Student: What is the target, and where does the antibody sit on it?

Tutor: It is small ribosomal subunit protein bS16 from Candidatus Peregrinibacteria. The modelled site covers two helical stretches, the N-terminal strand and nearby loops. All structures and binding effects here are computed, so they may be mistaken.

Student: This is the target sequence: MLVIRLSRTGRRNQPKYRIVVAEKDAPIKGKFIEVVGHYIPISSPKVFEAKKERIEYWISVGAKPSDTVAVLLKNHMQYPGIEAYIQPRSKQRKSKKAQAAEAKAQAA

And this is the starting Fv: VH: QVQLQQPGAELVKPGASVRLSCKASGYTFTNYAIYWVRQRPGQGLQSIGGIIPLIGYTNFNERFKTKATLTVDKSSSIAYLQLNSLTSEDSAVYYCTRGGSGVLLGRKDYWGQGTLVTVSA VL: DIQMTQTTSSLSASLGDRVTISCRASQDVSKLLNWYQQKPDGTVKLLIYYSSNLYSGVSSRFSGSGSGTDYSLTIKNLEQEDIATYFCQQDYGDIYTFGGGTKLEIK

In silico complex, binder last:
């Protein structure tokens, strides 16, 4: 199965990512089929560059975006229907704020 | 008009191989995946696998990895399913189908009419 | 592989009825679920994709719903042309699997 995922290229404390199409079972830093974008979360301004037409092509032929890539496409491109690839809230960890609020409520 | 043309029937002997064709027209062949689906008599639909015509990438249901081979001829817009070492268990209708465009348009929006493969001694 | 179960293999109804066909996945498929109609002559057509979206050209008498593991197809104002077998299919997993089908007959 083909996937669309992040491949880290930055050094320690400088996370930089390529958005790549690759075989699901290939090593994350291994071979890939195509680079379809770049993501630099720590830059100012943040860099998110996506080749929209290439991403649409690969999705249409069966490549599955990772949960992380799907969130990026939703947030930065408002990509229609990408929510299908985002894990439901019930399976996601609660935020640190929500966890702290629950702990405070239980202690009272 | 999107069409996937398949021959109506193939009669083959046990132990032989057969190559089923699926001729696509009315769209850009290399922009869509082609999937193959089997239906044995009185049974449901069973995925065989798919191919990305542009690059020849294939993905199979595990049970078909040794039974089936998927290829394309990009210049003629034809997808092929080859079935090897045929037995009576392989007698079925074999459909080709096109993957949909975009994430919300569905994966199999056009279907061929199917080829009836009969394996008979 | 993700197993798709259509518990009802055959369903009888009268013209004008509303019928509902159920489909259950062995795990959450995130609404990546499609419905197909197979006519008695073998013709297969896409009806519904992404759980609830009506495919272009399909009658509004068809509707889909569901999320997680539980999905359904509803046909209202049943007509003779609706005699068919209905299949659900997930496209969440590595291999896209179908339900066993539900054959709809008119009384």
């Amino acid at each position: 199965m083909l996937v669309i995922r992040l491949s880290r290229t930055g050094r320690r404390n400088q996370p930089k990512y390529r958005i790549v199409v690759a075989e699901k079972d290939a090593p994350i830093k291994g071979k890939f089929i195509e680079v379809v974008g770049h993501y630099i979360p720590i830059s100012s301004p943040k860099v998110f560059e996506a080749k929209k037409e290439r991403i649409e092509y690969w999705i249409s032929v069966g490549a599955k975006p990772s949960d992380t890539v799907a969130v990026l496409l939703k947030n930065h491109m408002q990509y229609p229907g990408i929510e299908a690839y985002i894990q439901p809230r019930s399976k996601q960890r609660k935020s640190k704020k929500a966890q702290a609020a629950e702990a405070k409520a239980q202690a009272a | 008009q999107v069409q996937l043309q398949q021959p109506g029937a193939e009669l083959v002997k046990p132990g032989a191989s057969v190559r089923l064709s699926c001729k696509a027209s009315g769209y850009t062949f290399t922009n869509y995946a082609i999937y193959w689906v089997r239906q044995r008599p009185g049974q449901g639909l069973q995925s065989i696998g798919g191919i990305i015509p542009l690059i020849g990438y294939t993905n199979f249901n595990e049970r078909f990895k040794t039974k089936a081979t998927l290829t394309v001829d990009k210049s003629s817009s034809i997808a092929y399913l080859q079935l090897n070492s045929l037995t009576s268990e392989d007698s079925a209708v074999y459909y080709c189908t096109r993957g949909g465009s975009g994430v919300l348009l569905g994966r199999k929006d056009y279907w061929g009419q199917g080829t009836l493969v009969t394996v008979s001694a | 592989d993700i197993q798709m179960t259509q518990t009802t293999s055959s369903l009888s109804a009268s013209l004008g009825d509303r019928v509902t066909i159920s489909c259950r996945a062995s795990q959450d498929v995130s609404k990546l679920l499609n419905w197909y109609q197979q006519k008695p002559d073998g013709t297969v057509k896409l009806l519904i994709y992404y759980s609830s979206n009506l495919y272009s050209g399909v009658s509004s008498r068809f509707s889909g719903s569901g999320s997680g593991t539980d999905y359904s197809l509803t046909i209202k104002n049943l007509e003779q042309e609706d005699i068919a077998t209905y299949f659900c299919q997930q496209d969440y997993g590595d291999i896209y699997t179908f339900g066993g089908g539900t054959k709809l007959e008119i009384k």

Numbering runs sequentially along each chain, with HC for heavy and LC for light. What does LC D94Q do?

Tutor: LC Asp94, in CDR-L3, rests against target Met1 and forms a salt bridge with Lys24. The mutation is a large predicted loss. No reliable pose emerges, perhaps because neutral glutamine cannot keep the charge pairing.

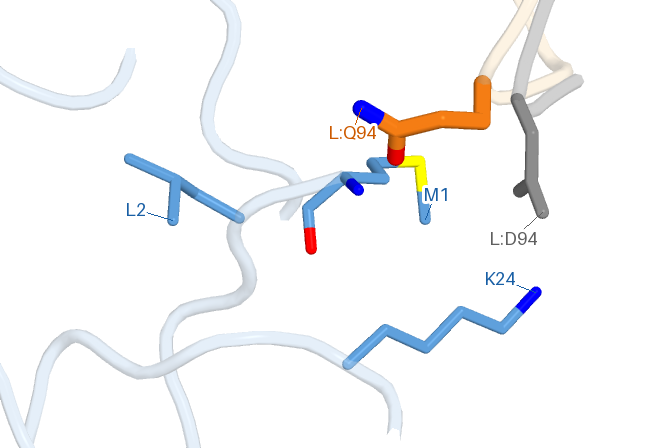
LC D94Q, overlaid on the earlier design's pose near Met1, Leu2 and Lys24, with the old side chain gray, the new one orange and target residues blue. The close-ups each come from a single predicted structure, whose polar contacts are dashed; the description keeps to bonds found in a majority of the models.

Student: And HC I52L?

Tutor: HC Ile52, in CDR-H2, packs against target Val61. The variant underperforms badly in silico. Its placement is uncertain; moving the side chain's branch point may spoil a close fit.

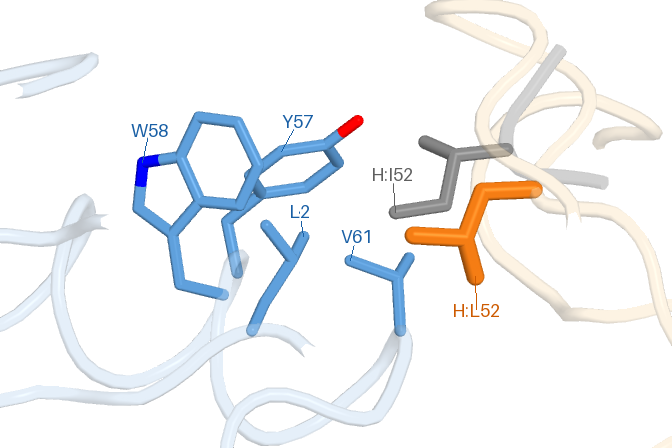
HC I52L near target Leu2, Tyr57, Trp58 and Val61.

Student: What about HC N59H?

Tutor: HC Asn59 only grazes target Met1, and predicted binding is essentially unchanged. Histidine finds no lasting contact, and LC Tyr96 leaves target Lys64 at no apparent cost. The starting design remains the baseline.

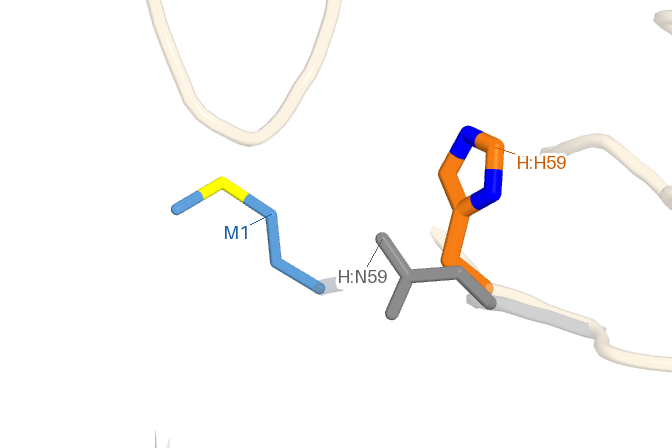
HC N59H near target Met1.

Student: How does HC Y32H fare?

Tutor: HC Tyr32, in CDR-H1, brushes target Val61. This variant outperforms in silico and becomes the baseline. Histidine touches just as lightly, but HC Gly102 gains a backbone hydrogen bond to target Ser60. A smaller ring may let CDR-H3 settle.

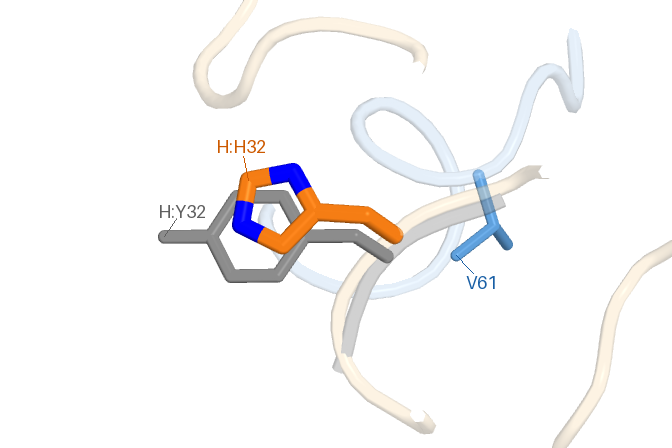
HC Y32H near target Val61.

Student: What about HC H32N/L105M with LC D94E?

Tutor: HC His32 skims target Val61, HC Leu105 in CDR-H3 lies against Ser60, and LC Asp94 meets Met1 and Lys24. Together the mutations are predicted to stabilize the complex, and all are carried forward.

HC Met105 now spans target Ile59, Ser60 and Tyr85, LC Glu94 keeps the salt bridge, and HC Asn32 stays peripheral. The HC Gly102 bond disappears, as does HC Val103's contact with target Ile82. Methionine's wider reach may help, but this variant cannot apportion credit.

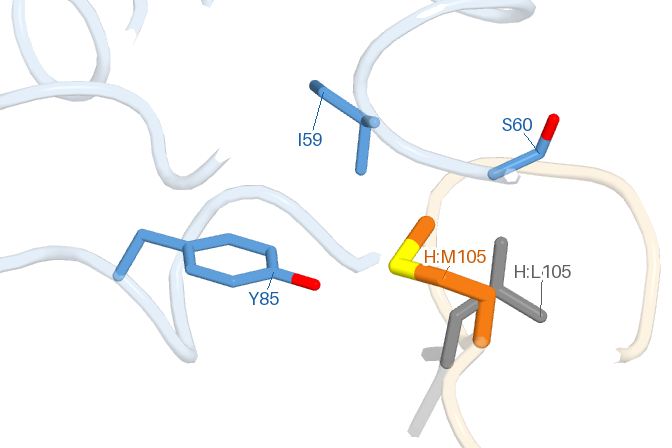
HC L105M near target Ile59, Ser60 and Tyr85.

Student: And HC L54V?

Tutor: HC Leu54, in CDR-H2, leans on target Tyr57. The mutation is computed to be strongly unfavorable. Valine still touches that ring, so the contacts don't explain the drop, though a shorter side chain may cover it less well.

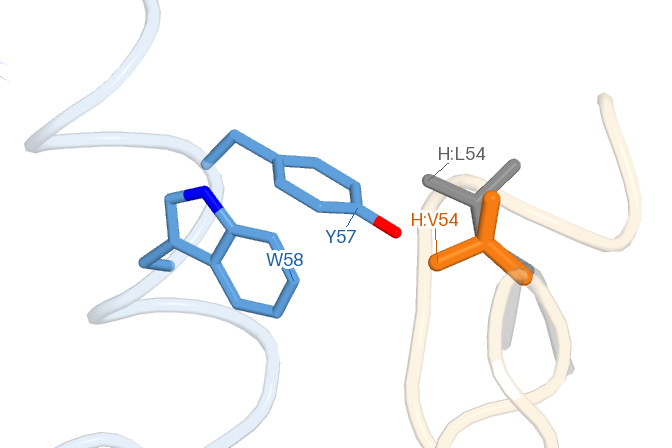
HC L54V near target Tyr57 and Trp58.

Student: What happens with LC Y92I?

Tutor: LC Tyr92, in CDR-L3, hardly reaches target Lys64. The variant performs on a par with the baseline in silico and is not kept. Isoleucine merely brushes target Lys64 and Ala84, suggesting that this side chain contributes little.

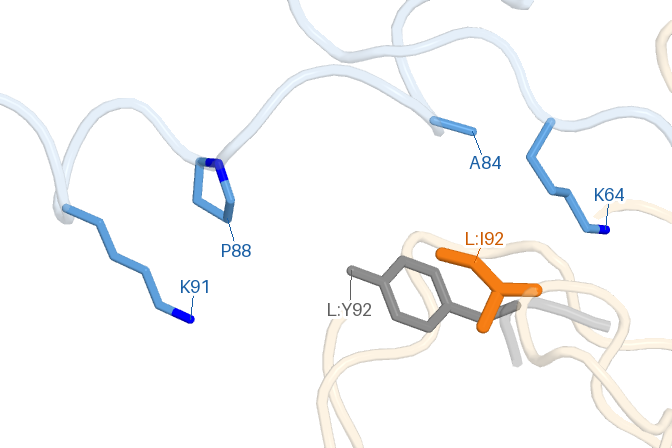
LC Y92I near target Lys64, Ala84, Pro88 and Lys91.

Student: And HC Y57G with LC L32I/D91Y?

Tutor: HC Tyr57, in CDR-H2, packs against target Met1, Leu2 and Glu23, hydrogen bonding to Glu23 and the Met1 backbone. LC Leu32 covers target Ala84 and Tyr85, while LC Asp91 makes a backbone hydrogen bond to Lys64. The combination is predicted to impair binding severely. No dependable pose remains. Removing the tyrosine is a plausible cause, but either LC mutation could contribute.

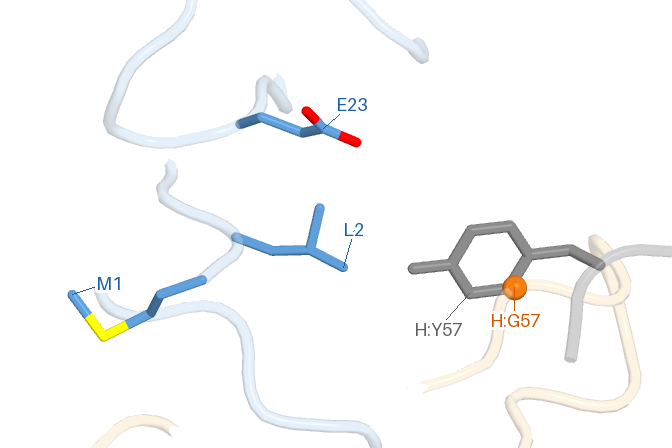
HC Y57G near target Met1, Leu2 and Glu23.

Student: What does HC I52L do on the present baseline?

Tutor: HC Ile52 still sits against target Val61, and the swap is again a large predicted loss. The pose is unresolved in both backgrounds, suggesting that shape matters here as well as hydrophobicity.

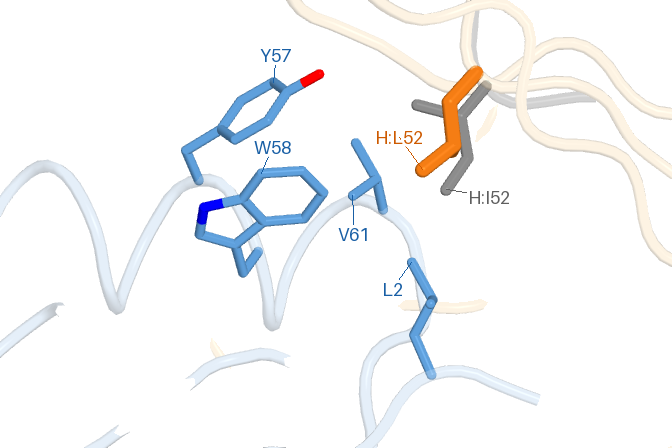
HC I52L beside target Leu2, Tyr57, Trp58 and Val61.

Student: How about LC G93E?

Tutor: LC Gly93 has only a faint contact with target Lys64. The mutation is computed to be neutral, so the baseline stands. Glutamate forms a salt bridge with that lysine, and HC Val103 and LC Tyr92 gain packing. However, LC Glu94 loses target Met1 and Lys24, and LC Asp91 loses its hydrogen bond. One charge pair seems to be traded for another.

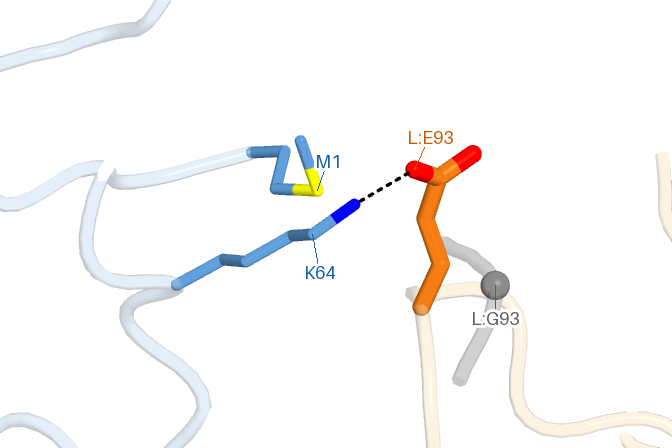
LC G93E near target Met1 and Lys64.

Student: And HC L104F?

Tutor: HC Leu104, in CDR-H3, grazes target Gly81. The result is a predicted gain, and this becomes the baseline. Phenylalanine only skims target Gly81 and Ala84, so the benefit may be indirect. HC Gly102 regains its bond to target Ser60, HC Val103 returns to Ile82, and LC Gly93 forms a backbone hydrogen bond to Lys64. HC Thr30 loses its bond to target Tyr57.

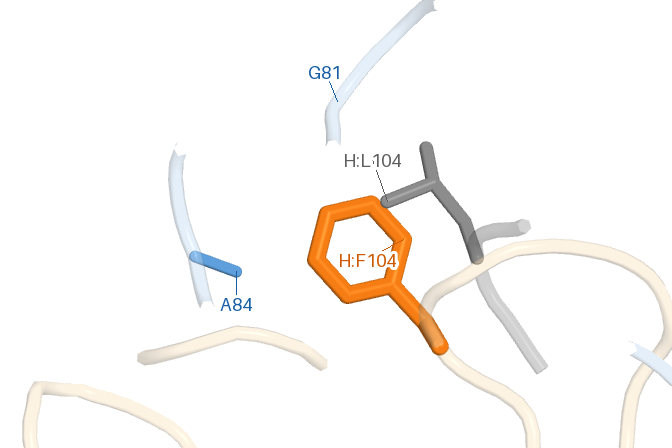
HC L104F near target Gly81 and Ala84.

Student: What about HC M105Q?

Tutor: HC Met105 now lies across target Ile59, Ser60, Gly62, Lys64 and Tyr85. Predicted binding barely moves, and methionine stays. Glutamine packs against target Ser60 and Gly62 and hydrogen bonds to Tyr85, which may offset the packing it gives up.

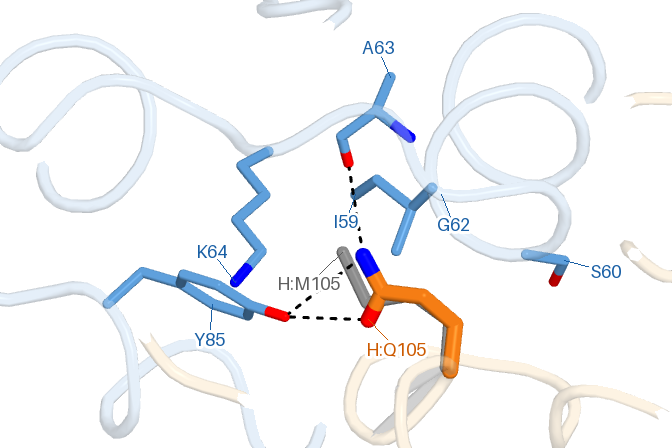
HC M105Q near target Ile59, Ser60, Gly62, Lys64 and Tyr85.

Student: And LC Y92K?

Tutor: In this baseline, LC Tyr92 makes a backbone hydrogen bond to target Lys64. There is no clear predicted gain or loss, so tyrosine stays. Lysine keeps the bond, as one would expect for a main-chain contact.

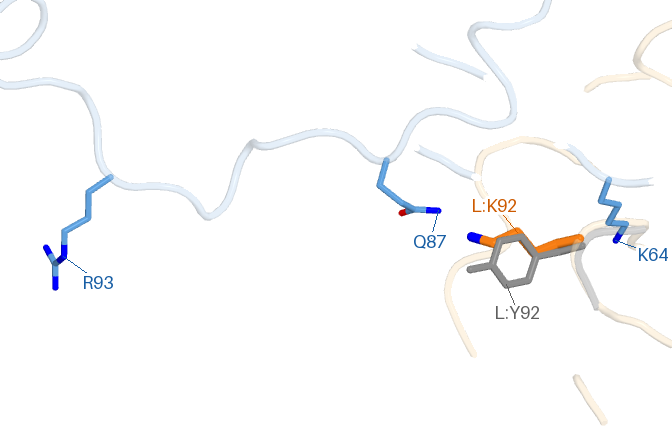
LC Y92K near target Lys64, Gln87 and Arg93.

Student: What does HC N32Y do?

Tutor: HC Asn32 lightly touches target Ser60 and Val61. Restoring tyrosine is predicted to destabilize the complex. It only brushes target Val61, and HC Val103 even gains packing against Tyr85, so the contacts offer no clear cause. Still, both histidine and asparagine beat tyrosine in these predictions, suggesting that less bulk suits this position.

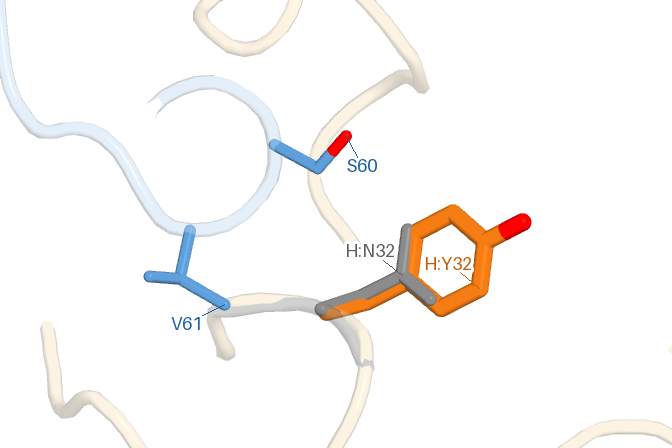
HC N32Y near target Ser60 and Val61.

Student: How does HC V103N fare?

Tutor: HC Val103 nestles against target Tyr79, Gly81 and Ile82, with a backbone hydrogen bond to Tyr85. The variant underperforms in silico. Asparagine keeps only the Tyr79 contact, and despite new contacts elsewhere, HC Gly102 loses target Ser60 and LC Tyr50 loses Ala84. A polar amide probably suits this largely nonpolar patch poorly.

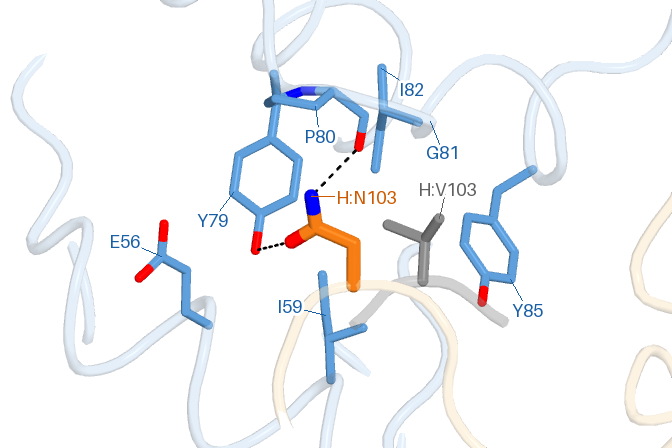
HC V103N near target Tyr79, Gly81, Ile82 and Tyr85.

Student: And LC Y50T?

Tutor: LC Tyr50, in CDR-L2, rests on target Ala84. The mutation is computed to be unfavorable. Threonine makes no stable contact, probably being too short. HC Gly102 and LC Gly93 also lose their hydrogen bonds, although HC Thr30 regains its own.

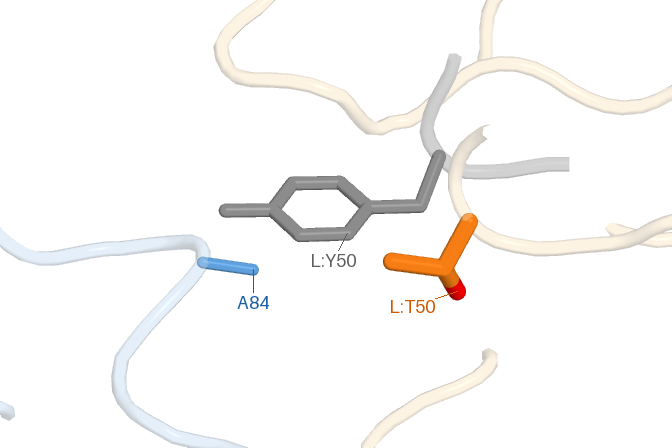
LC Y50T near target Ala84.

Student: What about HC Y57R?

Tutor: HC Tyr57 still packs against target Met1, Leu2 and Glu23, with its hydrogen bonds intact. Arginine is predicted to impair binding greatly. No convincing pose is found. Although arginine could in principle pair with target Glu23, it presumably cannot replace a flat ring with a well-placed hydroxyl.

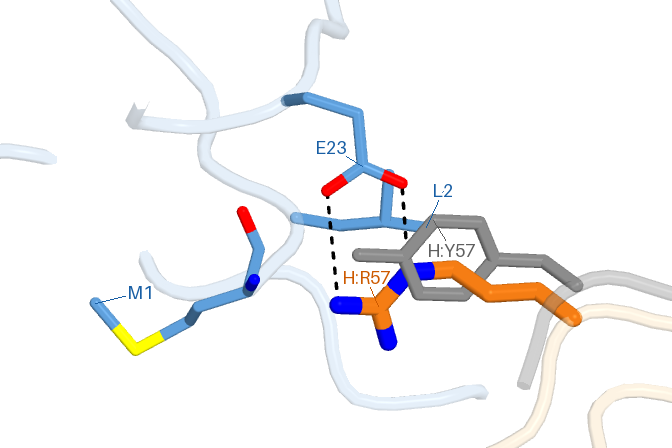
HC Y57R near target Met1, Leu2 and Glu23.

Student: And HC M105L?

Tutor: HC Met105 stretches over target Ile59, Ser60, Gly62, Lys64 and Tyr85. Returning to leucine brings a predicted loss. Leucine misses target Ser60, and HC Val103 slips off Ile82. Since glutamine is tolerated, a long, flexible side chain may matter more than hydrophobicity.

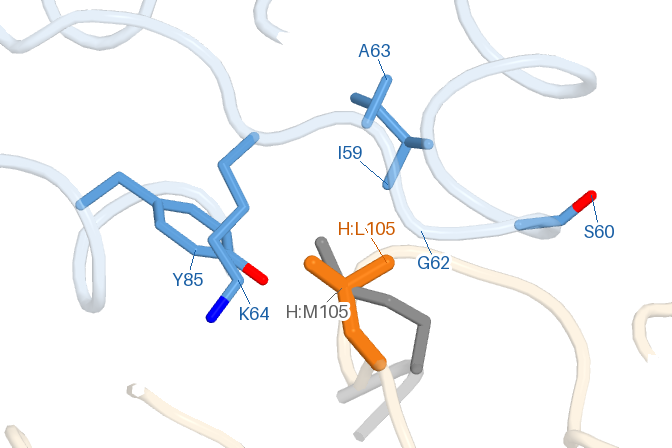
HC M105L near target Ile59, Ser60, Gly62, Lys64 and Tyr85.

Student: Which design is best overall?

Tutor: The one carrying HC Y32N/L104F/L105M and LC D94E. It far outperforms the start in silico, with moderate confidence in its predicted interface.

Its sequence is: VH: QVQLQQPGAELVKPGASVRLSCKASGYTFTNNAIYWVRQRPGQGLQSIGGIIPLIGYTNFNERFKTKATLTVDKSSSIAYLQLNSLTSEDSAVYYCTRGGSGVFMGRKDYWGQGTLVTVSA VL: DIQMTQTTSSLSASLGDRVTISCRASQDVSKLLNWYQQKPDGTVKLLIYYSSNLYSGVSSRFSGSGSGTDYSLTIKNLEQEDIATYFCQQDYGEIYTFGGGTKLEIK

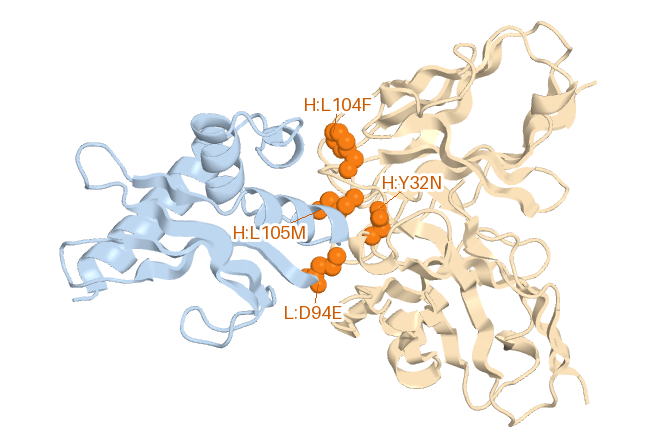
The final complex, with the target pale blue, the binder pale orange and side chains that differ from the start as orange spheres.

Student: So what does this target want from a binder?

Tutor: The predictions favor keeping CDR-H2 intact: HC Ile52 against target Leu2 and Val61, HC Leu54 on target Tyr57, and HC Tyr57 at target Met1, Leu2 and Glu23. They also favor an acidic residue at LC position 94 for target Lys24, and LC Tyr50 over target Ala84.

In CDR-H3 they prefer nonpolar Val103 by target Tyr79 and Ile82, Phe104 beside it, and flexible methionine or glutamine at position 105. HC position 32 does better with something smaller than tyrosine, while HC position 59 and LC position 92 tolerate the changes tried.

They argue against neutralizing LC position 94, making HC position 103 polar, replacing either contacting tyrosine, and even conservative swaps at HC positions 52 and 54.